Q: A glutamate on a target strand sits where the nanobody's CDR loops converge, with both positive and negative charge nearby. The target is an EVE domain-containing protein from Chloroflexota.

Target sequence: MGINYWMFVESKQNSEITRKLDYSMFGVGTRYKRRAQRMKKNDRVIFYNRTIKSWTATATITEECFEDLSPVWEPKDNIDDFKYRVSLKPNHILKEDNYLNASKIGFRLEYVKKWIPEDWHLAFWDTLHLLPQKDFKLLEDVIKKYPSVKITS

Starting nanobody: EVQLVESGGGVVQPGGSLRLSCAASGFISDIGAAYWYRQAAGIERELIASINSNMVAGYVDSVKGRFTISRDNSENTMYLQMNSLRAEDTGLYYCTANISRRGSSRSDRTQYWGQGTLVTVSS

The predicted pose of the binder on its target:
């Protein structure tokens, strides 16, 4: 089977934490366990900040889903424990001024076709999405037009 | 049994440096994500640095540029190089890592914590 393309959705607060960690990991709670367990090494990822409605970075999964309860992200009302995580290698990190706002391109995605035009952004409300390859490549092509933040190791 | 043991803490002057070590012992198959936390008196433990198995490191703002996390997988050891130390860096430093035992799968990783090593930055 081929590579899957995922979108990781975060609040502004948790997106800032993930950015400080150079997009090296992502975690979801038990509600998303089965979906998280489908993620494989070499799958591709795009990050979406739900609060500012913008894509922020691309990455590649380097280690399949594992359990980790180390406190990294802020839970909302103690619902999320972020227990199911993947390890990542960032590929392209946008500067904050260059974040790709969904209003500019989101309506072109195949992923949002079922939504009424004024509501298409609600397609991104969930935390973990499986994207069509065409959608991921469209977004990544646009993101690559801007310089990446230097990735430190 | 698997254990994490921190070392390298001590007393230093402001502007000084310390190198902390975190050695994992036991029958280890694999070490996943690894982290350093610190705890000052009267405060909850705070994350300060992380490193994944692909050597991608991250830092909180208060230490970025001054601290460097690294790991040596052949020695099952994680390190924290701390430079330009300040009084507010005083605290108990803990390592933690997600580890699988030999004979177990990666899905059987368990989180382990060290006992901590004390860093005191005295003016």
């Amino acid at each position: 089977m081929g590579i899957n393309y995922w979108m990781f959705v975060e609040s502004k607060q948790n997106s800032e934490i993930t950015r400080k960690l150079d997009y090296s990991m992502f975690g979801v709670g038990t509600r998303y366990k089965r979906r998280a367990q489908r993620m494989k090494k070499n799958d591709r990822v795009i990050f979406y900040n739900r609060t500012i409605k913008s894509w922020t970075a691309t990455a590649t999964i380097t280690e399949e889903c594992f359990e980790d309860l180390s406190p990294v992200w802020e839970p909302k009302d103690n619902i999320d424990d972020f227990k199911y995580r993947v390890s990542l290698k960032p590929n392209h990190i946008l500067k904050e001024d260059n974040y790709l706002n969904a209003s500019k391109i989101g309506f072109r995605l195949e992923y949002v076709k079922k939504w009424i035009p004024e509501d298409w952004h609600l397609a991104f409300w969930d935390t973990l999405h499986l994207l069509p390859q065409k959608d991921f490549k469209l977004l990544e092509d646009v993101i690559k037009k801007y310089p990446s933040v230097k990735i430190t190791s | 049994e698997v254990q994490l043991v921190e070392s390298g803490g001590g007393v230093v002057q402001p502007g000084g440096s310390l190198r902390l070590s975190c050695a994992a012992s036991g029958f280890i198959s694999d070490i996943g994500a690894a982290y350093w936390y610190r705890q000052a008196a009267g405060i909850e433990r705070e994350l300060i640095a992380s490193i994944n198995s692909n050597m991608v490191a991250g830092y909180v703002d208060s230490v970025k540029g001054r601290f460097t996390i690294s790991r040596d997988n052949s020695e099952n050891t994680m390190y924290l190089q701390m430079n330009s130390l300040r009084a507010e860096d005083t605290g108990l430093y803990y390592c933690t890592a997600n580890i699988s035992r030999r004979g177990s799968s990666r899905s059987d990783r368990t989180q382990y914590w060290g006992q901590g090593t004390l860093v005191t930055v005295s003016s």

How should I read the comparisons between variants?

A: The structures and outcomes are all computed predictions, with no measurements behind them. Each step compares one mutation in the binder with the current lead, initially the starting nanobody. Numbering runs sequentially along each chain and follows no antibody scheme.

Q: Is R109->Y in CDR3 enhancing, neutral or detrimental for affinity?

A: Strongly detrimental, by prediction. Binder R109 forms a salt bridge with that glutamate, target E63. Tyrosine has no positive charge to offer it, which may be why the variant finds no reliable placement.

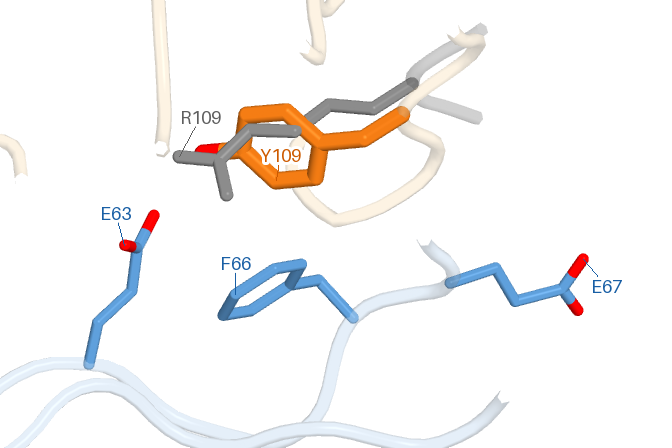
R109->Y overlaid on the lead's pose near target E63, F66 and E67, with the old side chain gray, the new one orange and target residues blue. Dashes in these pictures mark polar contacts in a single prediction; only those that persist from model to model count as bonds in the text.

Q: Is Y35->R in CDR1 likely to hurt the interaction?

A: Yes, it is predicted to hurt badly. Binder Y35 rests against target M25, D68 and S70 and hydrogen-bonds to D68 and R85. The variant's pose is uncertain, but arginine would remove the ring and bring a like charge toward R85.

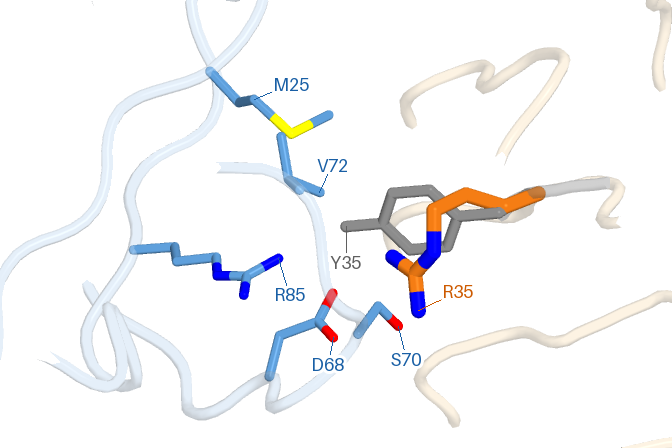
Y35->R overlaid on the lead's pose, with target M25, D68, S70, V72 and R85.

Q: In brief, what is the binding consequence of R109->N?

A: A steep predicted decline, with no dependable pose. Asparagine is short and neutral, so this lead again seems to miss its salt bridge to target E63.

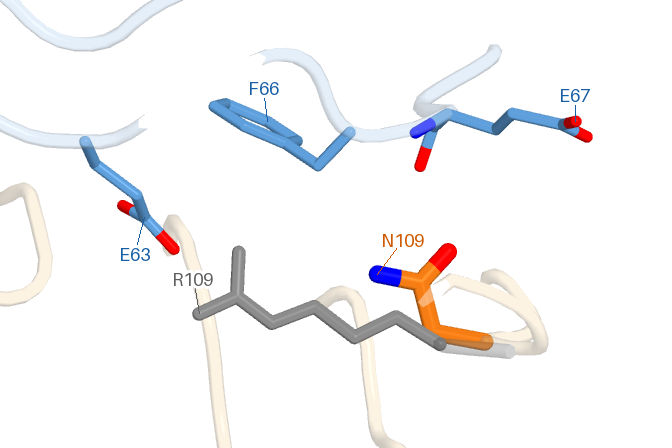
R109->N beside target E63, F66 and E67.

Q: How would you classify G32->D in CDR1?

A: Highly detrimental in the model. Binder G32 only grazes target E63. Aspartate would add bulk and negative charge near that carboxylate, a plausible cause, though the variant's geometry is unresolved.

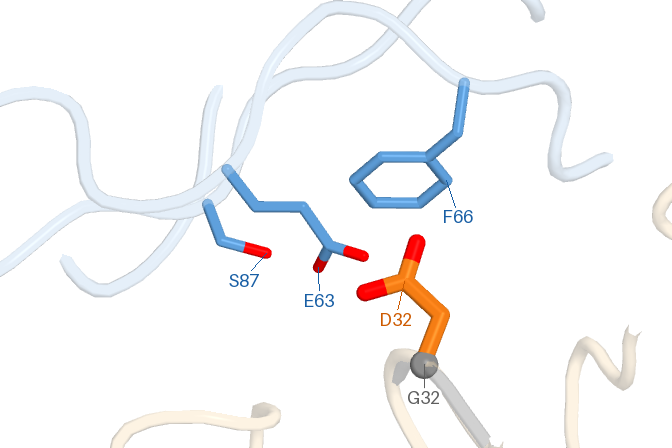
G32->D overlaid on the lead's pose, with target E63, F66 and S87.

Q: Would Y59->F in CDR2 harm binding?

A: No, predicted binding stays about the same. The backbone hydrogen bond from binder Y59 to target K20 gives way to faint contact with K20 and L21. Meanwhile binder L47 gains packing against target L21, and binder W113 against target P71, perhaps compensating. The mutation is not kept.

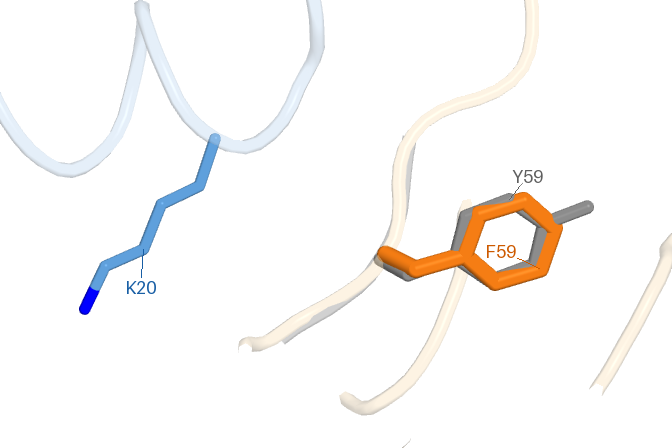
Y59->F beside target K20.

Q: Can you sum up R109->H?

A: A large computed decline. Histidine is shorter than arginine and mostly uncharged, so it probably cannot sustain the pairing with target E63. No convincing pose emerges.

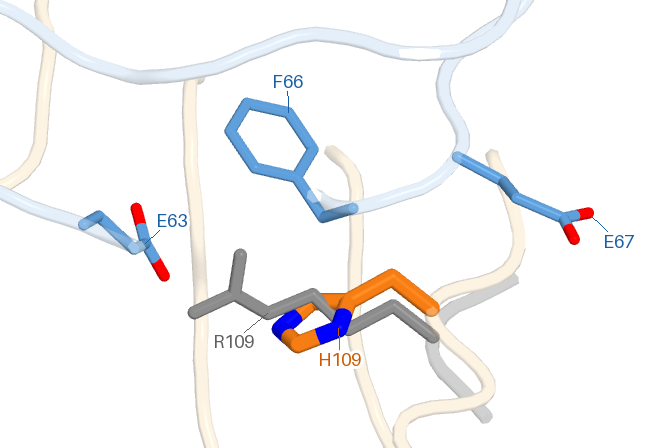
R109->H overlaid on the lead's pose, with target E63, F66 and E67.

Q: Is S50->F in CDR2 enhancing, neutral or detrimental?

A: Severely detrimental, as modelled. Binder S50 lightly brushes target L21, S24 and M25. The variant cannot be placed with confidence, possibly because a phenyl ring overfills the gap. Light contact need not mean spare room.

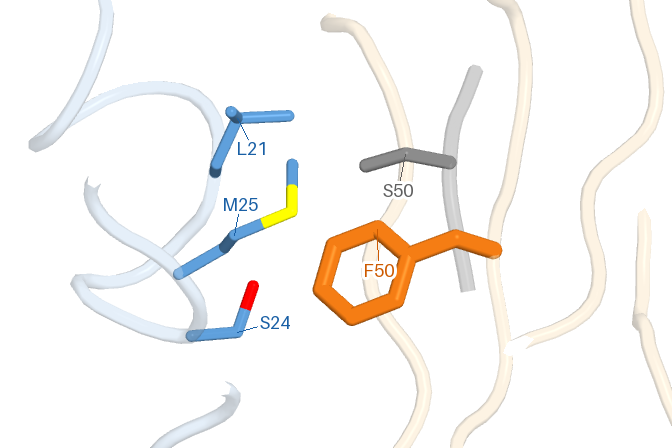
S50->F beside target L21, S24 and M25.

Q: Does V56->N, also in CDR2, weaken the interaction?

A: Yes, it is expected to weaken it greatly. Binder V56 nestles against target S24 and P90. A polar amide is probably a poor partner for the proline ring, and the variant has no settled pose.

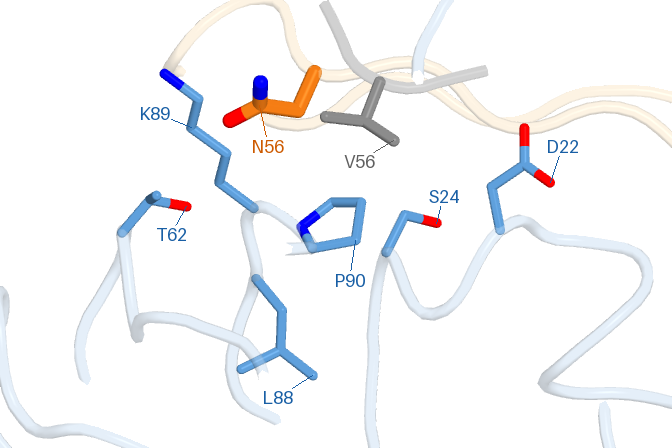
V56->N among target D22, S24, T62, L88, K89 and P90.

Q: What is the short verdict on D30->F in CDR1?

A: A large predicted improvement, and this becomes the current lead. Binder D30 holds a negative charge close to target E63, whereas F30 packs against that residue. Binder R109 also gains packing with target F66. Relief of repulsion and added packing may both contribute, and this step does not separate them.

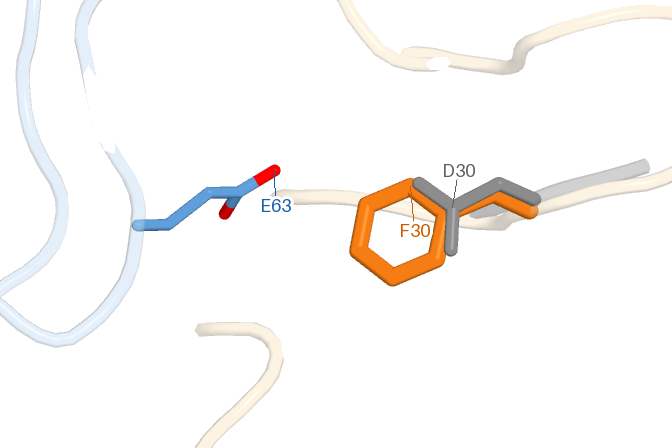
D30->F beside target E63.

Q: With F30 in place, how does Y35->L classify?

A: Strongly detrimental, by prediction. In this lead, binder Y35 lies against target M25, D68, S70 and V72 and still bonds to D68 and R85. Leucine gives no trustworthy pose, suggesting that hydrophobicity alone is insufficient here.

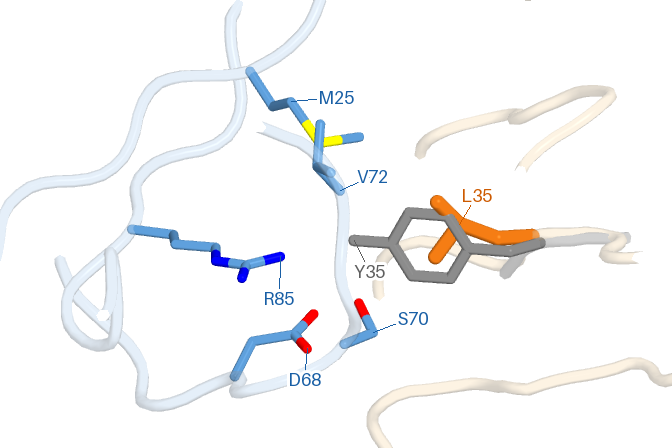
Y35->L among target M25, D68, S70, V72 and R85.

Q: Is G58->S in CDR2 likely to hurt?

A: Yes, the predicted loss is large. Binder G58 just skims target K20 and L21. The variant's placement is unclear, and such slight contacts do not explain the result. Glycine's size or backbone freedom may matter.

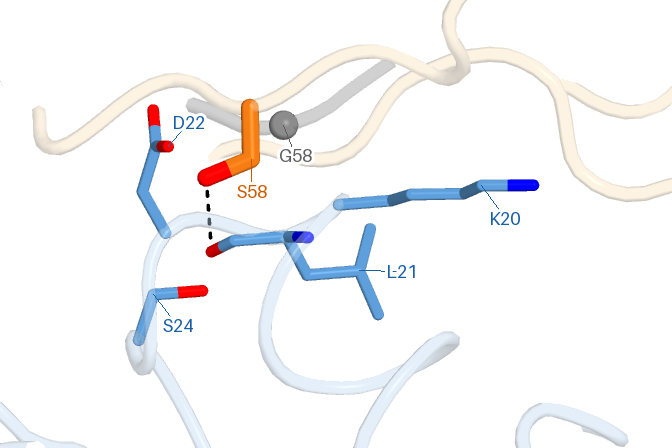
G58->S near target K20, L21, D22 and S24.

Q: In a word or two, what is the consequence of R109->T?

A: Essentially none, as computed. T109 gives up the salt bridge to target E63 and only brushes F66 and E67, and binder N98 loses its hydrogen bond to the target E67 backbone. In exchange, binder A33 and N98 pack against target F66, and binder Y37 against target S70.

The lead keeps R109, but the salt bridge appears dispensable here. Repacking may compensate, or F30 may make the loss tolerable. The earlier replacements all carry D30, so they are not directly comparable.

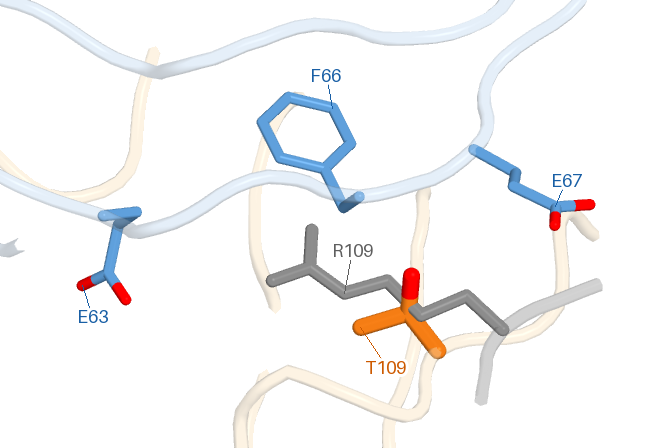
R109->T beside target E63, F66 and E67.

Q: Is Y35->F enhancing, neutral or detrimental?

A: Highly detrimental in the prediction, with no reliable pose. Only the hydroxyl is removed, which points to its hydrogen bonds with target D68 and R85 as crucial. That also fits the arginine and leucine results.

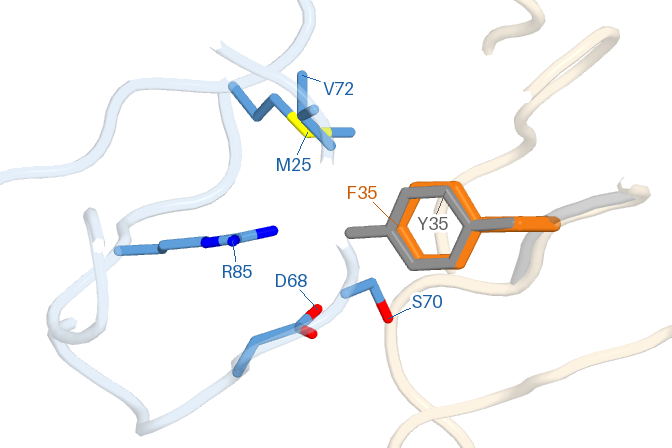
Y35->F overlaid on the lead's pose, with target M25, D68, S70, V72 and R85.

Q: Would A33->N in CDR1 damage the interaction?

A: No, it is predicted to help greatly, and N33 joins F30 in the current lead. Binder A33 scarcely reaches target D68, while N33 packs against target F66 and hydrogen-bonds to S87. Binder N52 loses its packing on S87, but the amide's reach and polarity apparently outweigh that.

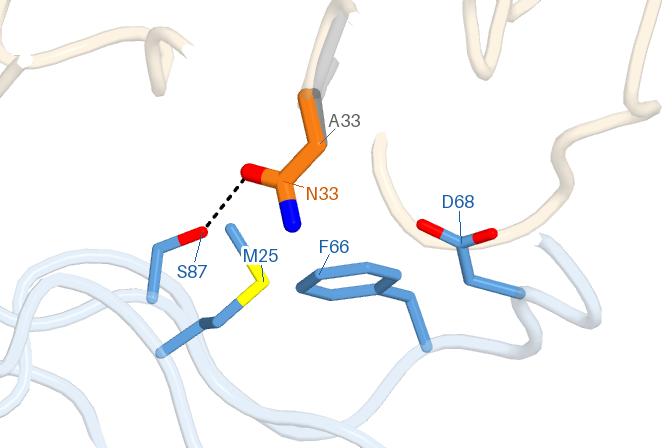
A33->N among target M25, F66, D68 and S87.

Q: Briefly, what change in binding comes with Y59->T?

A: Little or none is predicted, so Y59 stays. Like phenylalanine, threonine loses the backbone hydrogen bond to target K20 and only grazes K20 and L21. Neither that bond nor the ring seems essential.

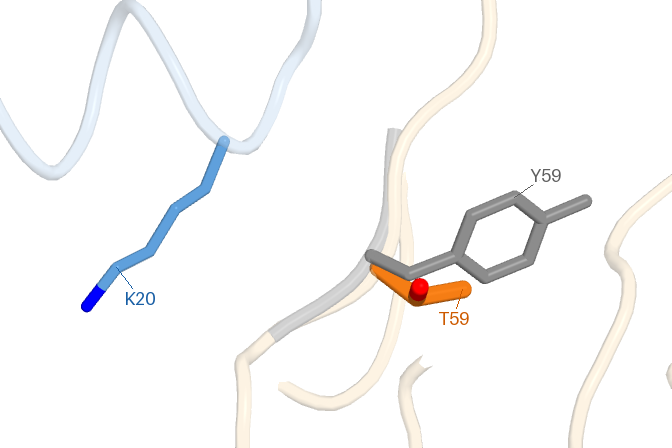
Y59->T beside target K20.

Q: How would you classify A57->Y in CDR2?

A: Neutral in the model. Binder A57 has marginal contact with target L21, D22 and T152. Tyrosine lies against target T152 and S153 and hydrogen-bonds to the T152 backbone. These residues end the chain, where flexibility may make contacts worth little. The lead retains A57.

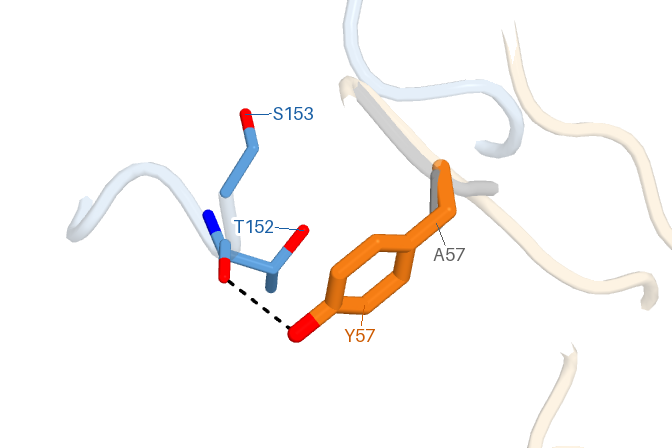
A57->Y beside target T152 and S153.

Q: Is S107->Y in CDR3 likely to impair binding?

A: Yes, severely, according to the prediction. Binder S107 sits at the fringe of target C65 and F66. A bulky ring might crowd that loop or reshape CDR3, but without a credible pose the cause stays open.

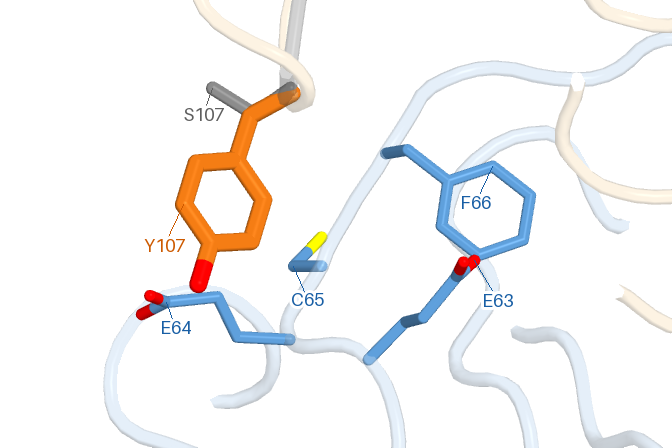
S107->Y overlaid on the lead's pose, with target E63, E64, C65 and F66.

Q: What verdict describes R109->K?

A: Decline, as predicted, though milder than the other losses. Lysine keeps both the salt bridge to target E63 and the packing on F66, so the contacts do not explain the drop. R109 stays.

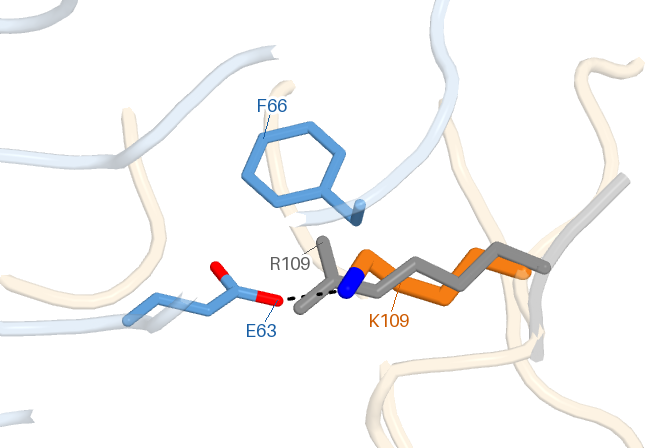
R109->K beside target E63 and F66.

Q: Which design ranks highest overall?

A: The one carrying D30->F + A33->N, which is predicted to be far better than the start and has a confidently modelled interface.

Its sequence: EVQLVESGGGVVQPGGSLRLSCAASGFISFIGNAYWYRQAAGIERELIASINSNMVAGYVDSVKGRFTISRDNSENTMYLQMNSLRAEDTGLYYCTANISRRGSSRSDRTQYWGQGTLVTVSS

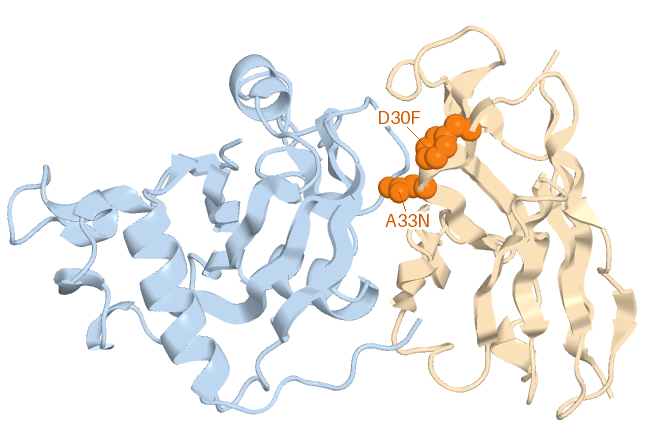
The whole final complex, with the target pale blue, the binder pale orange and the side chains from D30->F + A33->N as orange spheres.

Q: What does this target want from a binder?

A: In CDR1, the predictions favor tyrosine at 35, with its hydroxyl bonding to target D68 and R85. They also favor an uncharged packing residue, F30, against target E63, and a small amide, N33, reaching target F66 and S87. In CDR2 they prefer nonpolar V56 against target P90. At binder position 109, arginine pairs with target E63 and is preferred to lysine, although threonine does about as well in a design carrying F30.

Around these, binder N52, S53, N98 and Q111 supply hydrogen bonds. Framework Y37, L47 and W113 cover target P71, V72 and L21, and binder D61 pairs with target K20. None of these supporting positions is varied, so their importance is unknown.

The predictions disfavor acidic side chains at binder positions 30 and 32 near target E63, large rings at 50 and 107, and even serine in place of G58. Binder positions 57 and 59 tolerate the mutations tried, with no predicted gain.